Q: The target is a DUF2513 domain-containing protein from Bacillaceae, or possibly one domain of it: MKLNHDLIRDLLLAIEEISNGHANFYIETIAQEHLPQYDFEEVEYHNMQLAQAGLIKVANKNSHYVLDLTWDGHQYIASIREQSIWNKTKTVVQPFGVVTLDVIKDVATKFIAKSIGIE

The starting design is a 68-residue minibinder: QSLATAQRAREENRRRFRALARRMEAENRTMDDGDEEAQRRLARKEAEARRYIRTIRRLKRLIEALEQ

This is the structural model for those sequences.
């Protein structure tokens, strides 16, 4: 299954919204309540990939039990949270196919710098 | 008629899913790491929760089709 960067953004935003450092949720609950536009199998796949990549923290014995975003997860979502930044980033990277999260973050960061007048 | 039936079915499945999710959460909070039977019971509930999700998504598509 190819990475779906829209799903990744939506999933990380959902975890950020519901997490308070103490409340933990099954990926089934997150998918049903926050990501109804995606098939569960696609959400499950991305949850496993993001946990392996170190953006989401999951329980040691149950990857379906989502604990929180990691520091790296927070840094990534911060770069693409704003919708106009996300739209601009997708337009720039689209001709190159499915790019890495690092490329997405780098491109989004340049648009943020332009928005605030650094570049 | 079919729209109302589908809407009621979707809402009932959502209620059952939320009840199941609450039980799964409660069981996970009290489960010992070494309790393999409890882990298997919880895994069966997780599979049941996924079946509710698939049903709810199918009903959503049906409702959308009927509203056209």
């Amino acid at each position: 299954m190819k990475l779906n960067h829209d799903l990744i953004r939506d999933l990380l935003l959902a975890i950020e919204e519901i997490s308070n450092g103490h409340a933990n949720f099954y990926i089934e609950t997150i998918a049903q309540e926050h990501l109804p536009q995606y098939d569960f199998e696609e959400v499950e796949y991305h949850n496993m990939q993001l946990a392996q990549a170190g953006l989401i923290k999951v329980a040691n014995k149950n990857s379906h039990y989502v604990l929180d975003l990691t520091w790296d997860g927070h840094q990534y979502i911060a770069s693409i949270r704003e919708q106009s930044i996300w739209n601009k980033t997708k337009t720039v990277v689209q001709p190159f196919g499915v790019v890495t999260l690092d490329v997405i973050k780098d491109v989004a960061t340049k648009f943020i710098a332009k928005s605030i007048g650094i570049e | 008629q079919s729209l109302a039936t589908a809407q009621r079915a979707r809402e009932e499945n959502r209620r059952r899913f939320r009840a199941l999710a609450r039980r799964m959460e409660a069981e996970n909070r009290t489960m010992d790491d070494g309790d393999e039977e409890a882990q298997r019971r919880l895994a069966r509930k997780e599979a049941e929760a996924r079946r509710y999700i698939r049903t709810i998504r199918r009903l959503k598509r049906l409702i959308e089709a009927l509203e056209q």

Where is the site?

A: It spans target helix residues E28, T29, Q32, E33, F40, E41 and E44, and loop residues H22, N24, F25, Y26, P36, Y38, D39, A59 to N62, H64 and Y65. All structures and effects on binding here are computed, not measured.

Q: What comes of changing the binder's N to Q at position 28 and Q to H at position 39?

A: The pair is expected to enhance affinity, and this variant becomes the incumbent, the design that further substitutions build on. The start has no reliable pose. Now Q28, in helix 1, hydrogen-bonds to target Y26 and N62 and lies against Y26 and Y65, while H39, in helix 2, rests on target K61. Neither substitution can be credited alone.

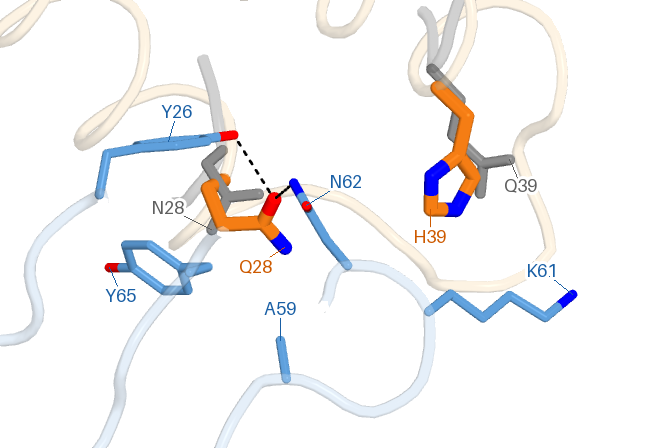
N to Q at position 28 and Q to H at position 39 near target Y26, K61, N62 and Y65, with old side chains gray, new ones orange and target residues blue. Throughout, dashed lines are the polar contacts of just the one model drawn; a bond that most other predictions lack is treated as absent in the text.

Q: And A to Q at position 49?

A: It is computed to be strongly unfavorable. A49, in helix 2, only grazes target E28, and with glutamine the binder cannot be placed reliably. There may be room only for a small side chain, and alanine stays.

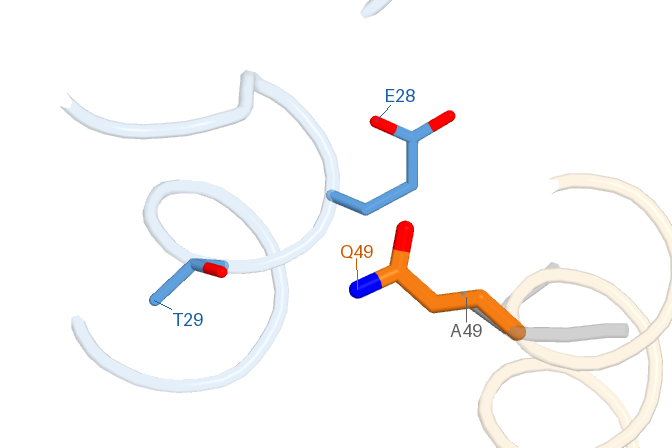
A to Q at position 49, overlaid on the incumbent's pose near target E28 and T29.

Q: What about F to Y at position 17, Q to M at position 28 and I to V at position 53?

A: Together they are expected to reduce affinity sharply, so none is kept. In the incumbent, F17 lies against target E28, T29 and Q32, I53 meets target E28, Q32 and F40, and Q28 supplies its hydrogen bonds. The variant has no dependable pose, and the blame cannot be divided.

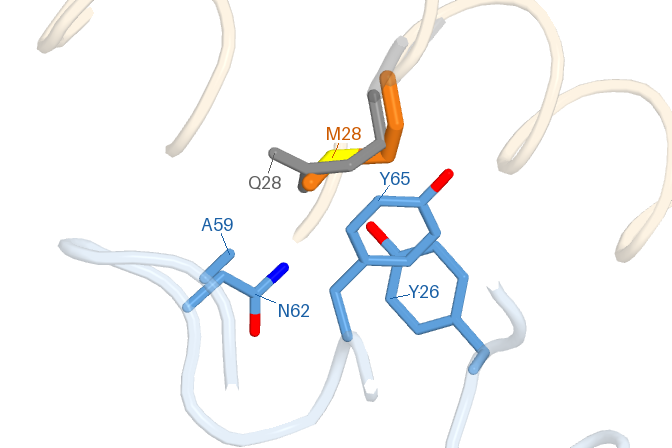
Q to M at position 28, overlaid on the incumbent's pose near target Y26, N62 and Y65.

Q: How does R to L at position 57 fare?

A: It is computed to be highly unfavorable and is dropped. R57, in helix 2, hydrogen-bonds to target Q32 and the backbone of A31, L35 and Y38, and touches P36. Leucine's side chain cannot donate hydrogen bonds, which may be why no clear pose remains.

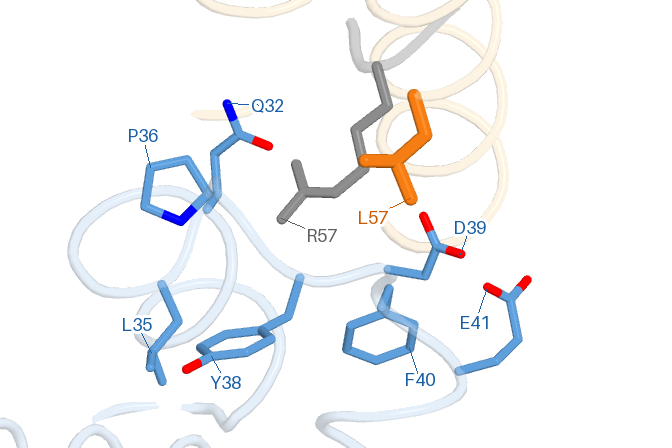
R to L at position 57, near target Q32, L35, P36 and Y38.

Q: What does F to Y at position 17 do alone?

A: It is expected to reduce affinity greatly, so helix 1 keeps F17. One added hydroxyl leaves the pose uncertain, perhaps because it does not fit where the ring meets target E28, T29 and Q32.

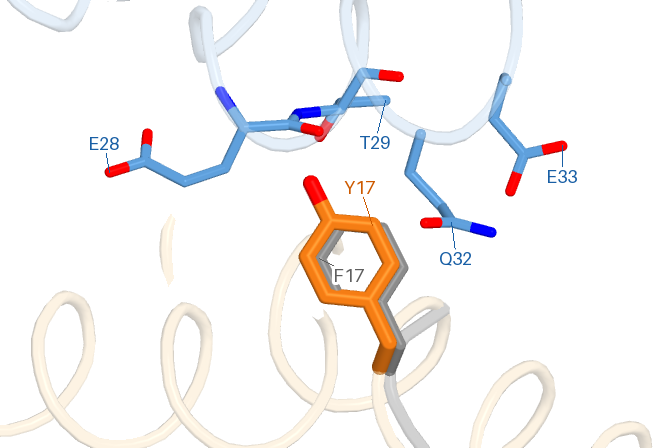
F to Y at position 17, overlaid on the incumbent's pose near target E28, T29 and Q32.

Q: And E to S at position 46?

A: This is computed to be favorable and joins the incumbent. The helix 2 glutamate hydrogen-bonds to target Y26 and N62, whereas serine bonds to target E28 and H64, and binder A49 settles against that same E28. A small neutral hydroxyl plausibly suits this acidic neighbor better than another carboxylate does.

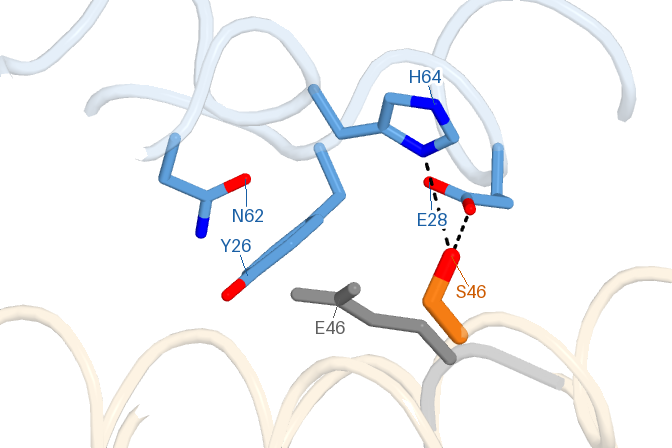
E to S at position 46, near target Y26, E28, N62 and H64.

Q: What about E to A at position 11?

A: Predicted affinity is essentially unchanged, and the incumbent keeps E11. Neither residue at this helix 1 position makes lasting contact with the target.

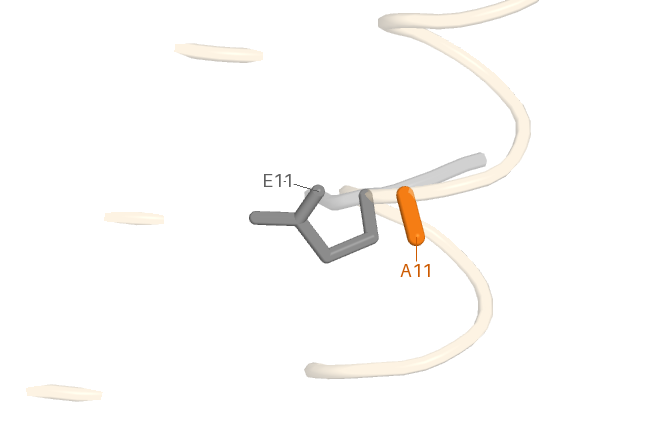
E to A at position 11, with no target residue close enough to draw.

Q: What happens with R to K at position 57?

A: Lysine is expected to enhance affinity and is carried forward. It trades arginine's hydrogen bonds to the target backbone for a salt bridge with target D39. Given the leucine result, a positive hydrogen-bond donor seems to matter here.

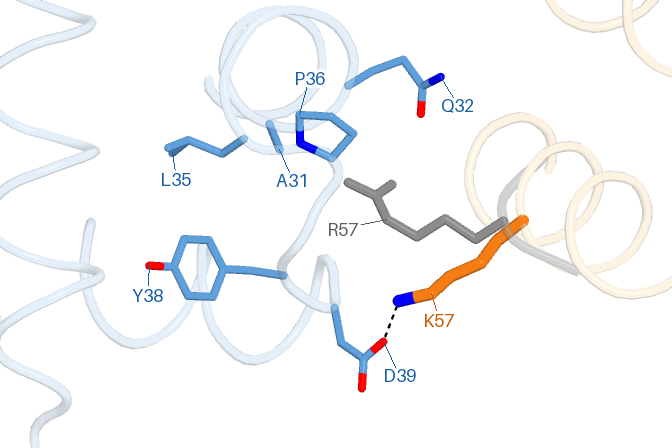
R to K at position 57, near target A31, L35, Y38 and D39.

Q: And H to D at position 39 with R to Y at position 50?

A: The pair is computed to be very unfavorable and is discarded. In the incumbent, H39 touches target K61, while R50 forms a salt bridge with target E28 and leans on F40. Losing that bridge could explain the lack of a trustworthy pose, but neither substitution is isolated.

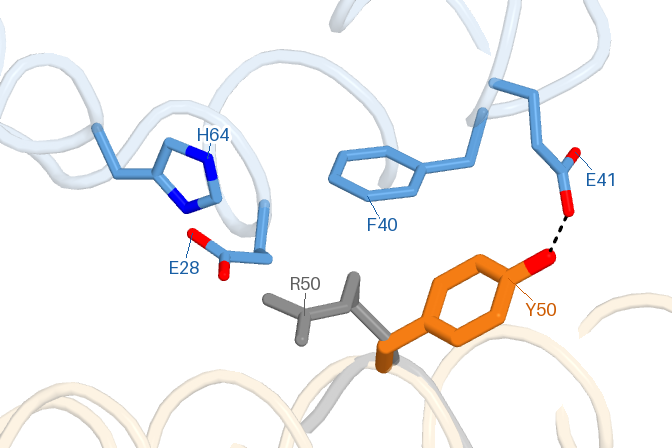
R to Y at position 50, near target E28, F40, E41 and H64.

Q: What about S to E at position 46?

A: The reversal is expected to reduce affinity, so serine stays. Glutamate regains its bonds to target Y26 and N62, and binder E25 gains contact with Y26. However, serine's bonds vanish, and binder A49 and R50 lose their packing against target E28, which suggests that fitting around E28 matters more.

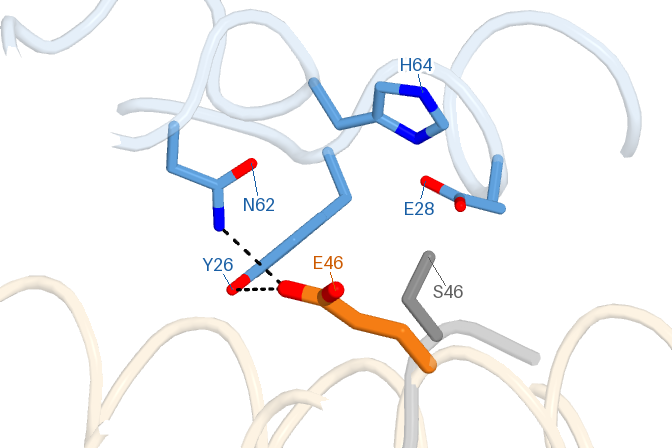
S to E at position 46, near target Y26, E28, N62 and H64.

Q: How does I to Y at position 53 fare?

A: It is computed to be strongly unfavorable, and helix 2 keeps I53. Tyrosine still meets target Q32 and F40, and adds contact with A31 and a hydrogen bond to the Y38 backbone. Yet neither it nor binder R50 now packs against target E28, so its bulk may disturb that fit.

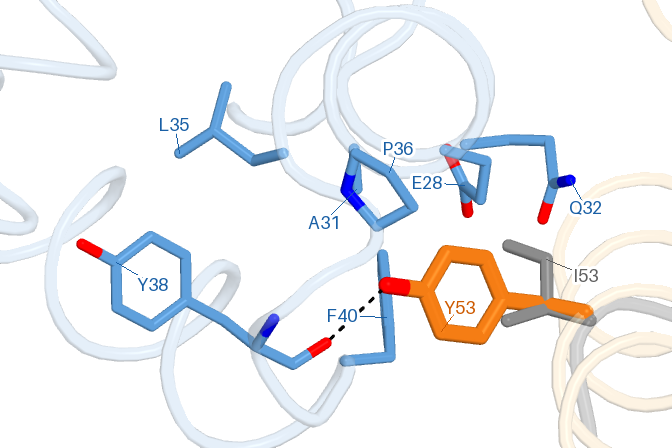
I to Y at position 53, near target E28, A31, Q32, Y38 and F40.

Q: And A to T at position 21?

A: Threonine is expected to enhance affinity, and it enters the incumbent. Both residues merely brush target T29 from helix 1, so the contacts do not explain the gain.

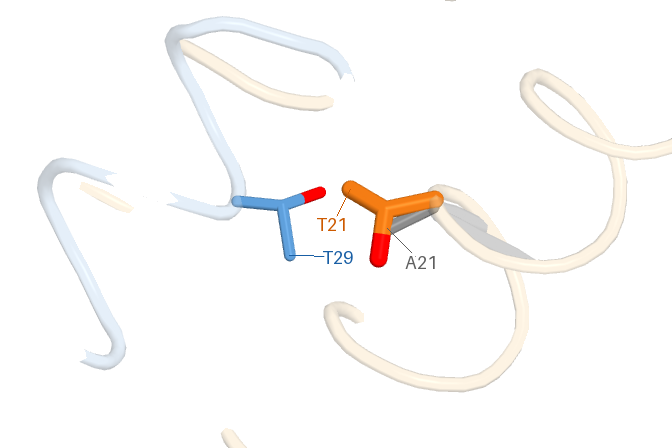
A to T at position 21, near target T29.

Q: What about H to E at position 39, I to M at position 56 and K to Y at position 57?

A: This variant is expected to reduce affinity steeply, and the incumbent stands. It alters H39's contact with target K61, I56's with target Q32 and K57's salt bridge to target D39, and no convincing pose emerges. The loss of charge at 57 echoes the leucine variant, though any of the three could contribute.

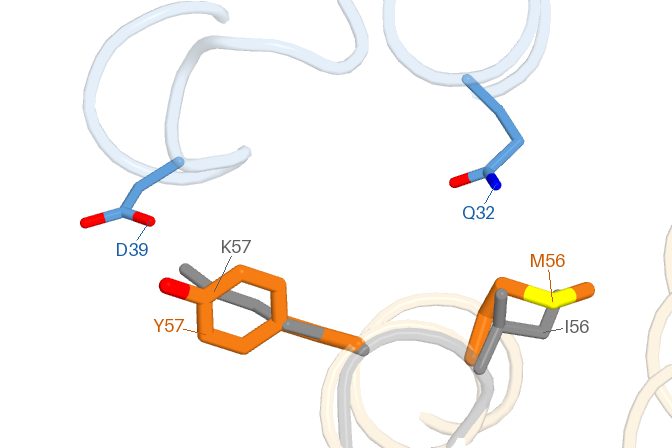
K to Y at position 57 and I to M at position 56, near target Q32 and D39.

Q: And Q to M at position 28, D to E at position 33 and I to L at position 53?

A: They are computed to be highly unfavorable together and are not kept. The incumbent's D33, in a loop, hydrogen-bonds through its backbone to target K61, while Q28 engages target Y26, N62 and Y65, and I53 meets target E28 and F40. The variant's pose is too uncertain to show which change matters.

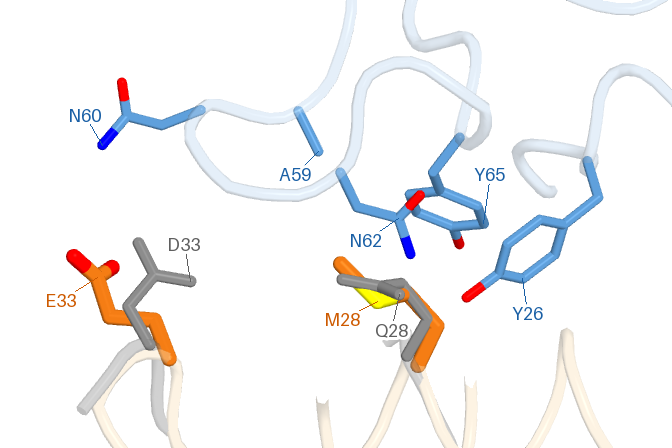
Q to M at position 28 and D to E at position 33, near target Y26, N60, N62 and Y65.

Q: What comes of L to N at position 42 with R to K at position 50?

A: These helix 2 substitutions are expected to reduce affinity and are left out. N42 hydrogen-bonds to target Y26, which leucine hardly reaches, and K50 pairs with target E44 instead of E28. Binder D33 and R54 gain polar contacts with target N60 and E41, respectively, but binder E36 loses its salt bridge to target K61. The new contacts apparently do not repay the losses.

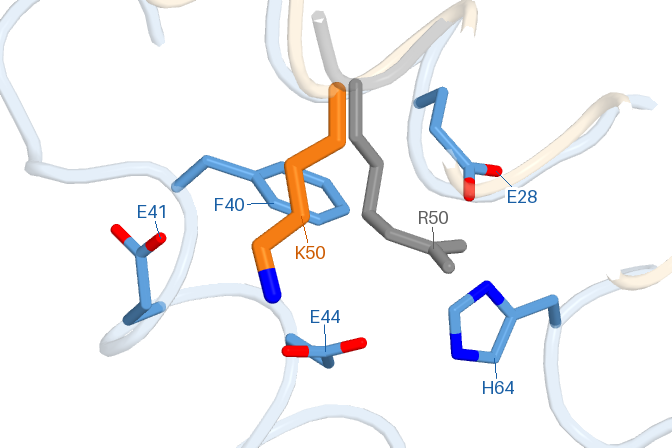
R to K at position 50, near target E28, F40, E41 and E44.

Q: What does Q to M at position 28 do alone?

A: It is computed to be unfavorable, so Q28 remains. Methionine preserves the packing against target Y26 and Y65 but lacks the hydrogen bonds to Y26 and N62, and binder D33 loses its backbone bond to target K61. The amide seems to offer more than shape.

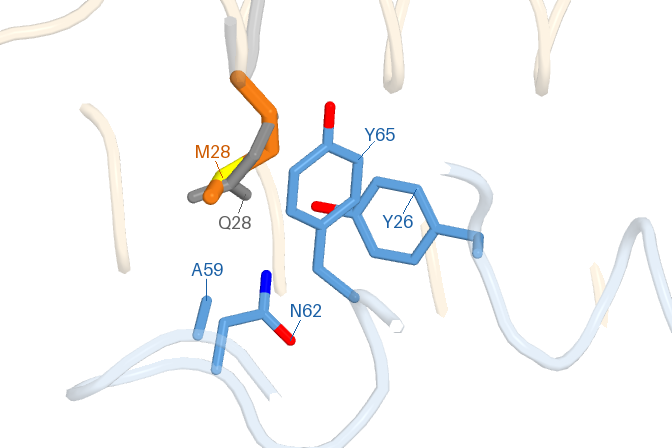
Q to M at position 28, near target Y26, N62 and Y65.

Q: And E to V at position 25?

A: Valine is expected to reduce affinity greatly and is rejected. E25, in helix 1, lies along target F25 and Y26 and hydrogen-bonds to T29 and the Y26 backbone. A short, branched, nonpolar side chain cannot make those bonds, which probably explains why the pose becomes unreliable.

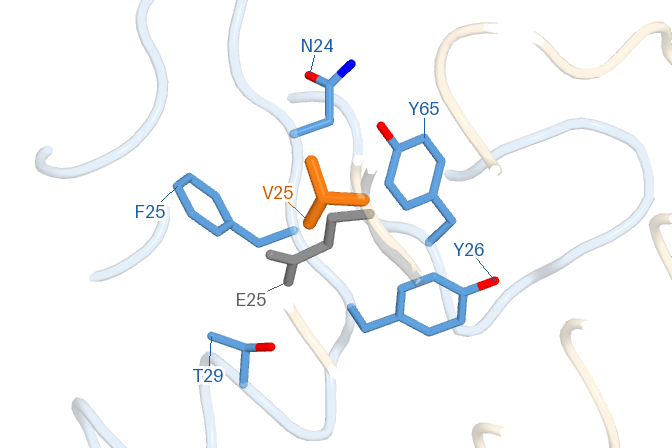
E to V at position 25, overlaid on the incumbent's pose near target F25, Y26 and T29.

Q: What about R to K at position 14, R to F at position 29 and R to H at position 54?

A: The combination is computed to be favorable and becomes the incumbent. H54, in helix 2, hydrogen-bonds to target E41, where arginine has no stable contact. In helix 1, F29 skims target H22, N24 and Y65, where arginine skims only Y65, and position 14 has no steady partner either way. Binder R50 loses its packing against target E28. No single substitution can claim the gain.

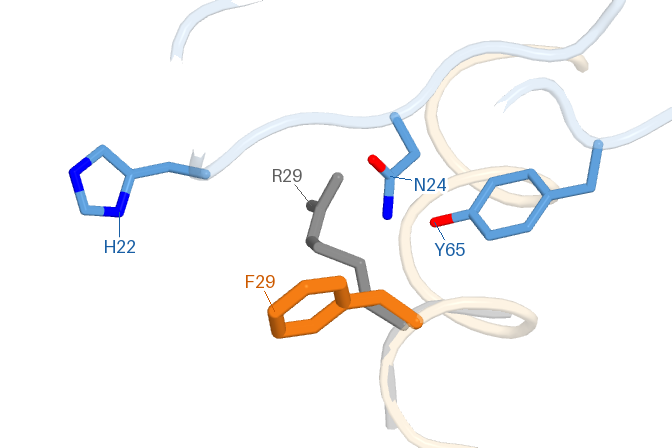
R to F at position 29, near target H22, N24 and Y65.

Q: How does E to D at position 25 fare?

A: It is expected to reduce affinity sharply, so E25 stays. Aspartate loses the hydrogen bonds to target T29 and the Y26 backbone and only grazes N24, Y26 and Y65. Binder E36 also loses its bridge to target K61. Since the charge is the same, reach appears decisive.

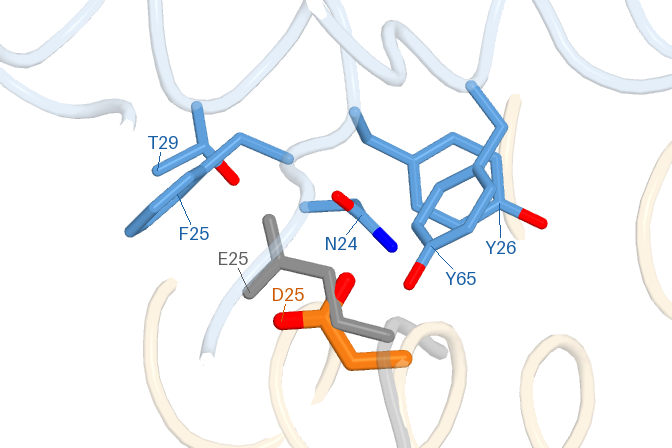
E to D at position 25, near target N24, F25, Y26, T29 and Y65.

Q: Which design comes out best overall?

A: The incumbent carrying K14, T21, Q28, F29, H39, S46, H54 and K57 has a confidently predicted interface and is computed to be far more favorable than the start: QSLATAQRAREENKRRFRALTRRMEAEQFTMDDGDEEAHRRLARKSAEARRYIHTIKRLKRLIEALEQ

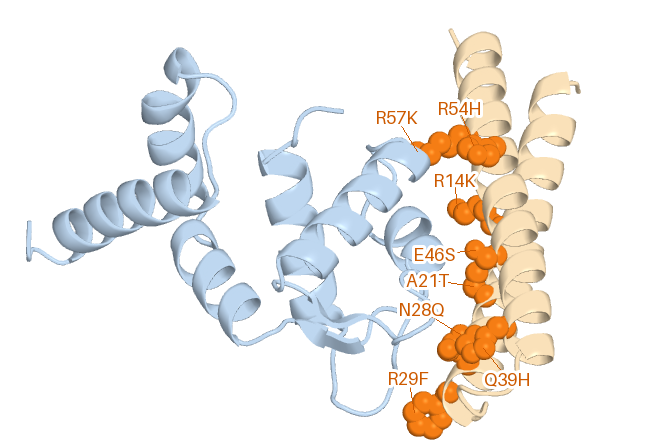
The final complex, with the target pale blue, the binder pale orange and side chains that differ from the start as orange spheres.

Q: What does this target want from a binder?

A: On helix 1, the predictions favor phenylalanine at 17 against target E28, T29 and Q32, and long polar side chains, E25 and Q28, hydrogen-bonding around target Y26, which binder M24 also touches. They prefer threonine to alanine at 21, for unclear reasons.

On helix 2, they favor surrounding target E28 with a small hydroxyl at 46, alanine at 49, arginine at 50 and isoleucine at 53. Lysine suits 57, although in the final model it bonds to the backbone of target P36 and Y38 rather than pairing with D39. Binder E36 and H39 meet target K61, H54 meets target E41 and I56 meets target Q32, but their individual worth, like that of R50, is untested.

The predictions argue against extra bulk at 17, 49 or 53, a shorter side chain at 25, methionine at 28, glutamate at 46 and losing the positive charge at 57.